The target is a helix-hairpin-helix motif protein from Burkholderiales, possibly one domain of it: MKTALLRAMLAGGLLALAATAHAATEVNTATQSELESIHGLGVTRVEQILAEREHNGPYTDAADLAWRIPGLGRKSVRQLQENGLSINGQTAAPSPGN

The starting binder is a nanobody (VHH): EVQLVESGGGLVQPGGSLRLSCAASGGDTNLDNVGWFRQAPGKEREFVAAILESLDDTAYADSVKGRFTISADNSKNTAYLQMNSLKPEDTAVYYCAKRRALFKIDWGQGTLVTVSS

Structure prediction before any mutation:
């Protein structure tokens, strides 16, 4: 008589959003080792990014990063964002619009 | 080092257009690494638009996409920023800049754009 169990809640309706979002690595606050963990960033590029950040201040968006770091283009930075880099909170953007 | 001179700023009503020019002289006048930045009173300088490594590889801040167009004319050593559909929030001093190498950015002196009725 005393089995007032609420098993109707197990329908899993609550766990659908437990998706594991990998935390993006923010270029403006990341350490060297955190940036080196991004696929497509080698030690030399990471040193350039950190030094440029120190000399000329934080990056405002992907185009700012691409312009300030020699050898990075818009496509390369977008790929870094797809690999987990964020730039001022911006991650991989929907692309076709330019 | 290169000298950069901006021009074309002024007072314009909302919805209006202006074309800024950035004339490069002296040093390396290559226009494949030119950028436009702006600084409103009391705010940090922010990126607006740039040519990235080639004249057909351009990028824009989200706030100006579809309204502003960066271009360059190598025969005149001049880069341009065409600004359409201007809004009061576009009011700022606009600077052009050239990146010569890592850490080496040459800045112009700026040109004031005021968007106000």
């Amino acid at each position: 008589m005393k089995t007032a169990l609420l098993r109707a809640m197990l329908a899993g309706g609550l766990l659908a959003l437990a998706a594991t979002a990998h935390a993006a690595t923010e270029v403006n606050t990341a350490t060297q080792s955190e940036l080196e963990s991004i696929h497509g960033l080698g030690v030399t590029r990471v040193e350039q990014i950190l030094a440029e950040r120190e000399h000329n201040g934080p990056y405002t968006d992907a185009a700012d990063l691409a312009w300030r770091i020699p050898g990075l283009g818009r496509k390369s930075v977008r790929q870094l964002q797809e690999n987990g880099l964020s730039i001022n909170g911006q991650t991989a953007a929907p692309s076709p619009g330019n | 080092e290169v000298q950069l001179v901006e021009s074309g700023g002024g007072l314009v009503q909302p919805g209006g257009s202006l074309r800024l020019s950035c004339a490069a002289s002296g040093g390396d006048t290559n226009l494949d690494n030119v950028g436009w930045f702006r600084q409103a009173p009391g705010k940090e300088r922010e990126f607006v638009a740039a040519i990235l490594e080639s004249l057909d590889d351009t990028a824009y801040a989200d706030s100006v996409k579809g309204r502003f167009t960066i271009s360059a004319d190598n025969s005149k050593n001049t880069a341009y920023l065409q600004m359409n559909s201007l809004k009061p929030e576009d009011t700022a001093v606009y600077y052009c800049a050239k990146r010569r190498a890592l850490f080496k950015i040459d800045w112009g002196q700026g040109t004031l754009v005021t968007v106000s009725s």

The site spans the target's helical residues Q48, E52, N56, A63, D64, A66, W67, R68 and R74 and its loop residues P58, T60, D61, I69 and P70. Numbering is sequential along each chain, with no antibody scheme applied. All structures and binding outcomes here are computed, not measured.

Every edit is to the binder, and each variant is compared with the current lead. That is initially the starting nanobody, which has no reliable pose on the target.

## Variant 1

Q: What is the predicted binding consequence of N to G at position 33 (CDR1) with R to L at position 99 (CDR3)?

A: Decline. One edit removes a polar side chain and the other a positive charge. With no reliable pose before or after, neither can be singled out.

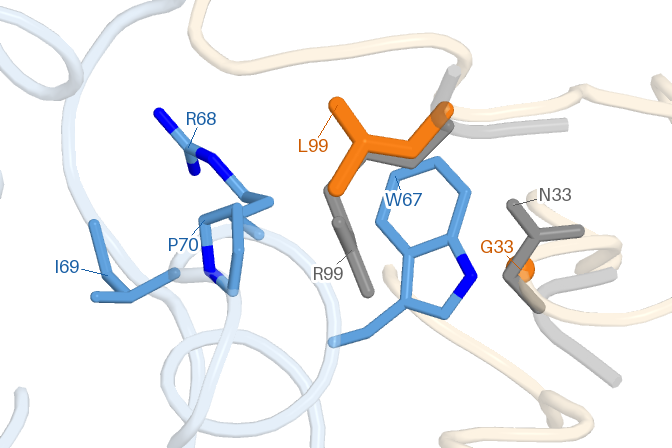
The edits at 33 and 99 near target W67, R68, I69 and P70, with old side chains gray, new ones orange and target residues blue. In every panel, a dashed line is a polar contact in that particular model; some don't hold up in repeat predictions, and the text doesn't count them.

## Variant 2

Q: Is I to L at position 105, in CDR3, predicted to tighten the hold on the target?

A: Seemingly not; the grip loosens. Leucine keeps the size and hydrophobicity but moves the branch point. Shape may matter here, though no dependable contacts show it.

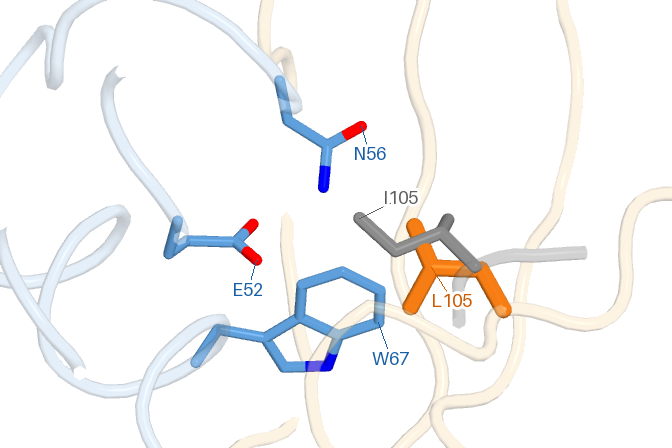
I to L at position 105, near target E52, N56 and W67.

## Variant 3

Q: Does predicted binding get worse or better with N to I at position 33?

A: Worse, most likely. A branched hydrocarbon replaces a polar amide in CDR1, and the binder's placement remains uncertain.

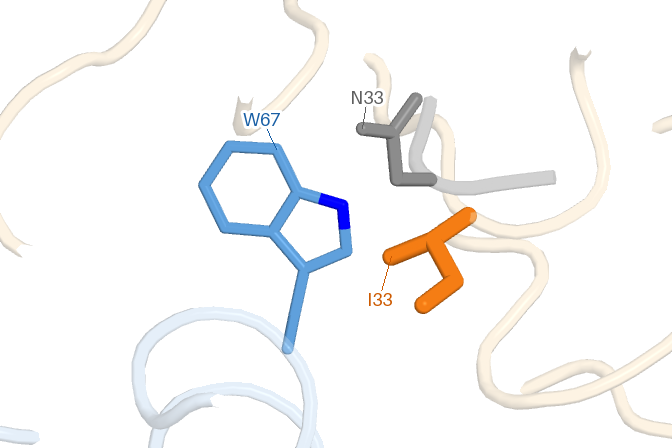
N to I at position 33, near target W67.

## Variant 4

Q: Is R to Y at position 99 bad news for binding?

A: Yes, predicted binding suffers. This edit stands alone, suggesting that arginine's charge or flexible reach serves better than an aromatic ring, although neither design docks convincingly.

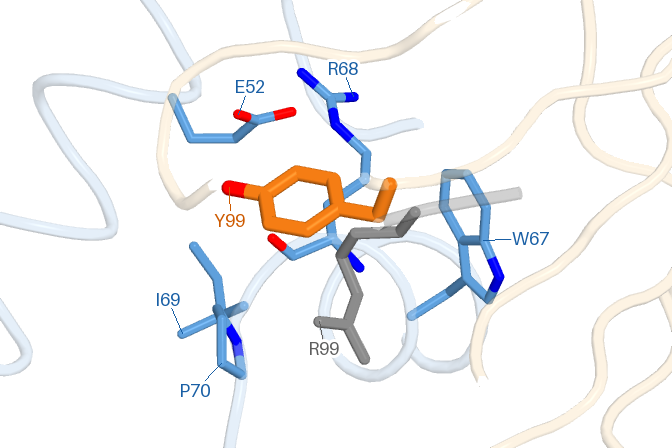
R to Y at position 99, near target E52, W67, R68 and P70.

## Variant 5

Q: What is the computed effect on binding of G to D at position 35 (CDR1) with F to W at position 103 (CDR3)?

A: Decline. The pair adds a charge and enlarges a ring. No trustworthy pose emerges, and either edit could be responsible.

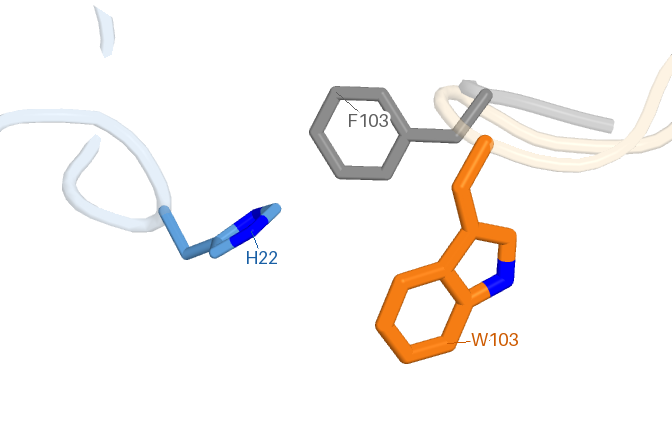
F to W at position 103, near target H22, with the old binder laid onto the new pose.

## Variant 6

Q: Is the variant with T to A at position 58, in CDR2, predicted to hold on more tightly?

A: Seemingly not; its grip stays similar. Losing threonine's hydroxyl and methyl groups makes little difference to this still unplaced binder, and the edit is not kept.

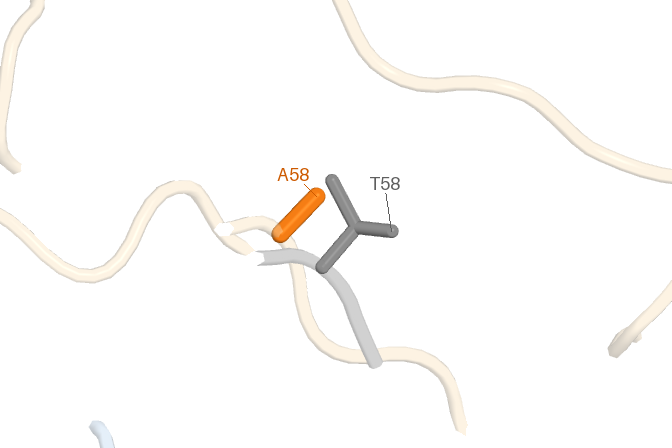
T to A at position 58, with no target residue close enough to draw.

## Variant 7

Q: Is binding expected to get worse or better with G to W at position 35?

A: Worse, most likely. The smallest residue becomes the largest. Crowding is plausible, but the pose is too uncertain to confirm it.

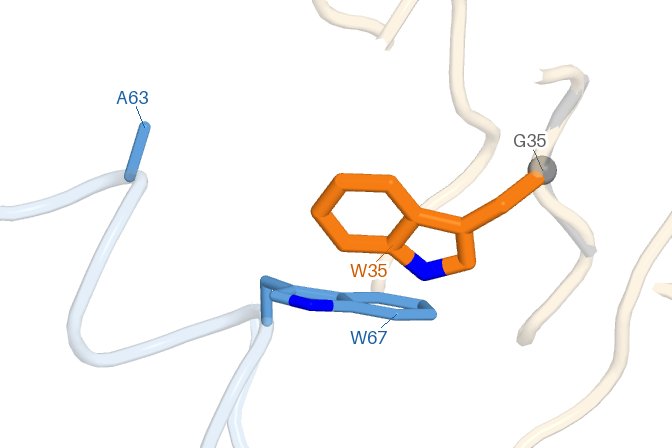
G to W at position 35, near target A63 and W67, with the old binder laid onto the new pose.

## Variant 8

Q: Does N to D at position 33 spell trouble for binding?

A: Yes, modelled binding suffers. Aspartate has nearly asparagine's shape but carries a negative charge. There are no reliable contacts to explain the loss.

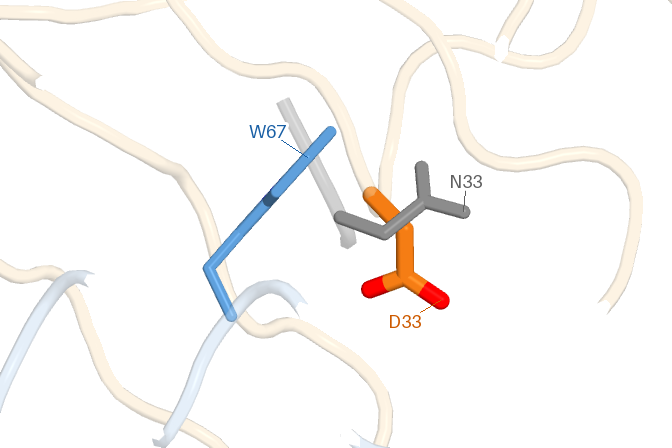
N to D at position 33, near target W67.

## Variant 9

Q: What verdict describes the predicted binding effect of E to D at position 53 (CDR2) with I to P at position 105?

A: Decline. An acidic side chain shortens, and proline constrains the CDR3 backbone. The pose stays unresolved, and the two effects cannot be separated.

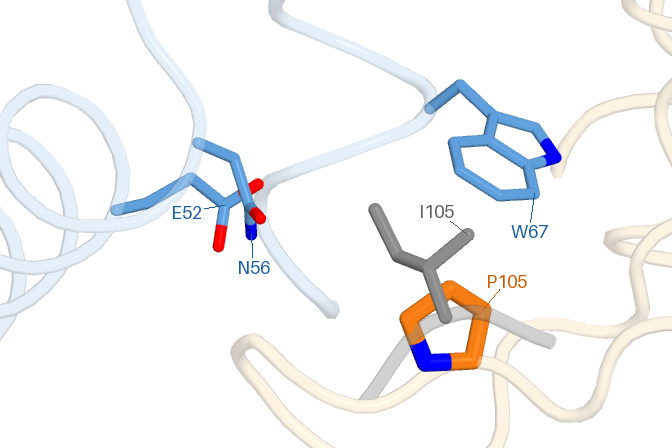
I to P at position 105, near target E52, N56 and W67.

## Variant 10

Q: Does N to M at position 33 give a tighter predicted hold?

A: Seemingly not; the grip stays similar, again without a settled pose. Flexible methionine is tolerated where isoleucine is not, so hydrophobicity alone is a poor guide here. The starting design remains the current lead.

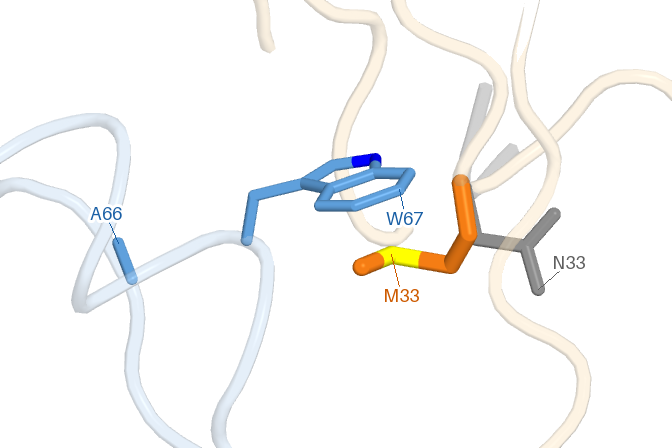
N to M at position 33, near target A66 and W67.

## Variant 11

Q: Does predicted binding get worse or better with N to S at position 30 (CDR1) and L to F at position 52 (CDR2)?

A: Much better, most likely. A credible pose appears, with binder F52 resting against target A66, W67 and G73, while binder S30 makes no lasting contact. A flat aromatic ring plausibly suits this patch of tryptophan and small residues, though the edits arrive together and neither can claim the gain alone. Both enter the current lead.

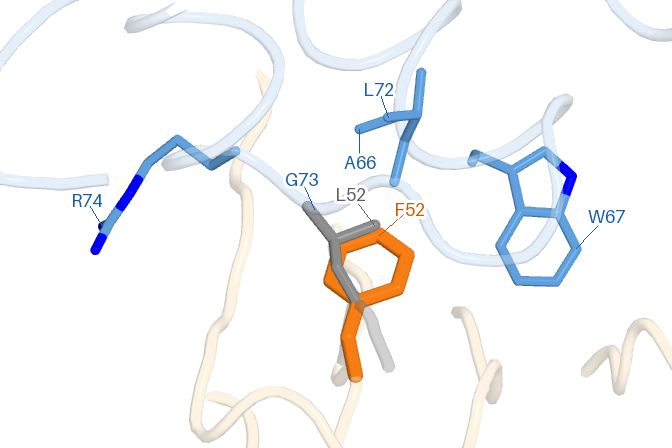
L to F at position 52, near target A66, W67, G73 and R74, with the old binder laid onto the new pose.

## Variant 12

Q: Is F to N at position 52 bad news for binding?

A: Yes, predicted binding suffers badly. The ring that lay against target A66, W67 and G73 becomes a small polar amide, and the reliable pose disappears. Since S30 is still present, the result points to a need for broad nonpolar packing at 52.

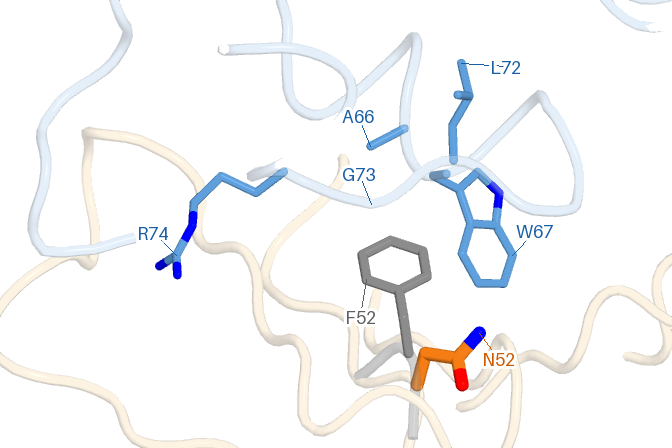
F to N at position 52, near target A66, W67 and G73, with the variant laid onto the earlier design's pose.

## Variant 13

Q: In brief, what is the predicted binding consequence of G to R at position 35 with T to Y at position 58?

A: Steep decline. In the current lead, binder G35 just grazes target W67, and binder T58 brushes target R74. With larger side chains at both positions, the binder no longer docks convincingly. Either could be crowding the interface.

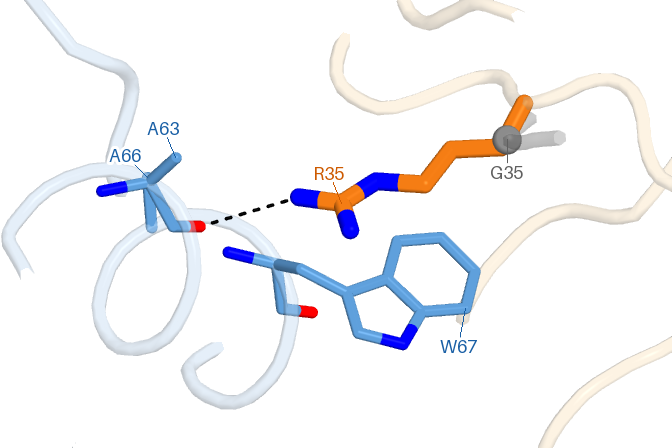
G to R at position 35, near target A63, A66 and W67.

## Variant 14

Q: Is the variant with only G to D at position 35 predicted to hold on more tightly?

A: Seemingly not; its grip loosens sharply. Glycine's light touch on target W67 goes, along with any dependable pose. Every variant replacing this glycine, whether with an acidic, basic or aromatic residue, fares worse, which suggests there is little room for a side chain.

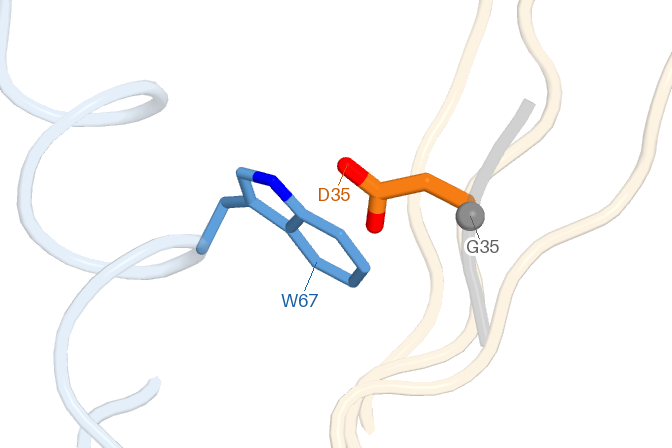
G to D at position 35, near target W67.

## Variant 15

Q: Is binding expected to get worse or better with A to F at position 59 (CDR2) and R to F at position 99?

A: Much worse, most likely. In the current lead, binder A59 skims target A63 and R74. Binder R99 hydrogen-bonds to the backbone of target W67 and lies against W67, R68 and P70. The variant has no reliable pose. Phenylalanine's side chain cannot make that hydrogen bond, a possible cause consistent with the earlier losses at 99, but added bulk at 59 may also contribute.

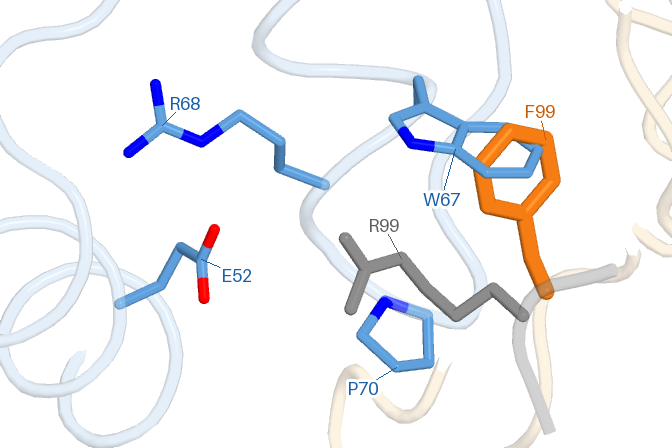
R to F at position 99, near target E52, W67, R68 and P70, with the variant laid onto the earlier design's pose.

## Variant 16

Q: Does K to P at position 104, in CDR3, spell trouble for binding?

A: No, good news: predicted binding rises. Neither residue keeps steady contact with the target, but the pose shifts. In the binder's framework, F37 now meets target R68, E44 meets target P58, and F47 forms a backbone hydrogen bond with target T60. Binder F52 and D57 leave target G73, and binder D56 loses its backbone hydrogen bond with target K75.

Proline may act indirectly by stiffening CDR3, or removing the charge may help. The edit joins the current lead.

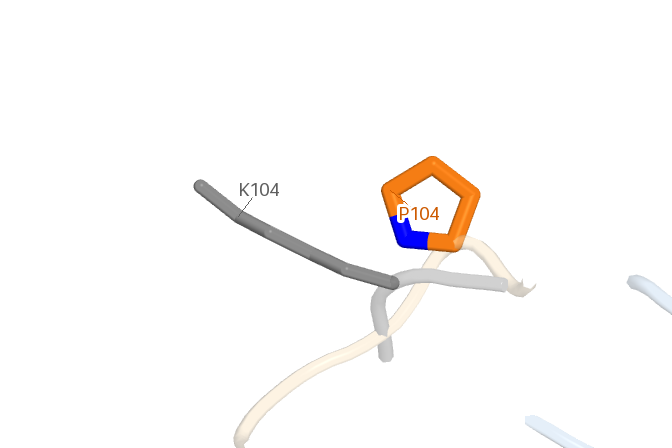
K to P at position 104, with the old binder laid onto the new pose and no target residue close enough to draw.

## Variant 17

Q: In brief, what is the computed binding consequence of D to N at position 32, in CDR1?

A: Large improvement. Position 32 has no persistent target contact before or after. Elsewhere, binder F47 gains packing against target T60 and binder F103 against target E52, while binder F52 loses touch with target A63. Removing a negative charge may settle the loop or ease repulsion from the target's acidic residues, but the contacts do not establish why. The edit is kept.

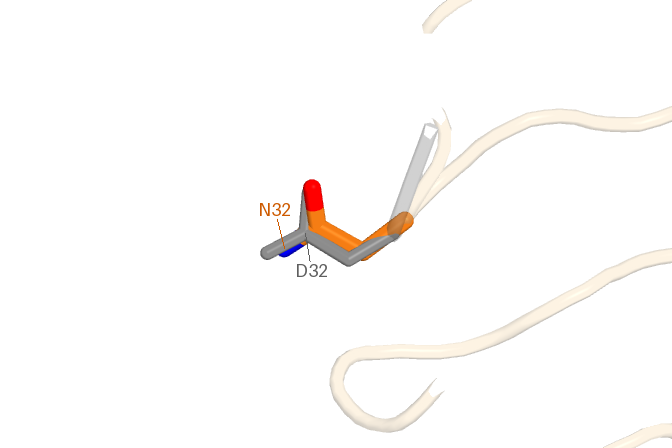
D to N at position 32, with no target residue close enough to draw.

## What the predictions favor

The best design overall is variant 17: EVQLVESGGGLVQPGGSLRLSCAASGGDTSLNNVGWFRQAPGKEREFVAAIFESLDDTAYADSVKGRFTISADNSKNTAYLQMNSLKPEDTAVYYCAKRRALFPIDWGQGTLVTVSS

It carries N to S at position 30, D to N at position 32, L to F at position 52 and K to P at position 104. Its predicted binding is far better than the start's, and its interface is modelled with confidence.

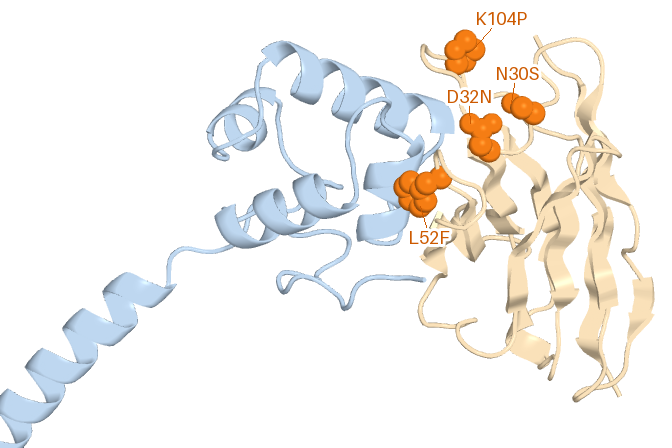
The whole final complex, with the target pale blue, the binder pale orange and side chains that differ from the start as orange spheres.

The predictions favor enclosing target W67 in mostly nonpolar surface, supplied by binder F37, A50, F52, A97, I105 and the long chain of R99. Position 52 appears to want an aromatic ring, which also reaches target A66 and R74. Arginine suits 99, where it hydrogen-bonds to the W67 backbone, and binder I51 adds a backbone hydrogen bond with the same target residue.

Around this center, acidic binder D57 forms a salt bridge with target R74, which also has a backbone hydrogen bond with binder T58. Binder aromatics cover the edges: F47 on target T60, A63 and D64, F103 on target Q48, E52, I69 and P70, and W107 packed against and hydrogen-bonded to target N56. These roles come from the final model rather than from isolating edits. Away from the contacts, proline at 104 and neutral asparagine at 32 are favored.

The predictions argue against bulk or charge in place of G35, a small polar residue at 52, trading R99 for a hydrophobic or aromatic side chain, and swapping I105 even for leucine. None of the replacements tried at 33 improves on asparagine.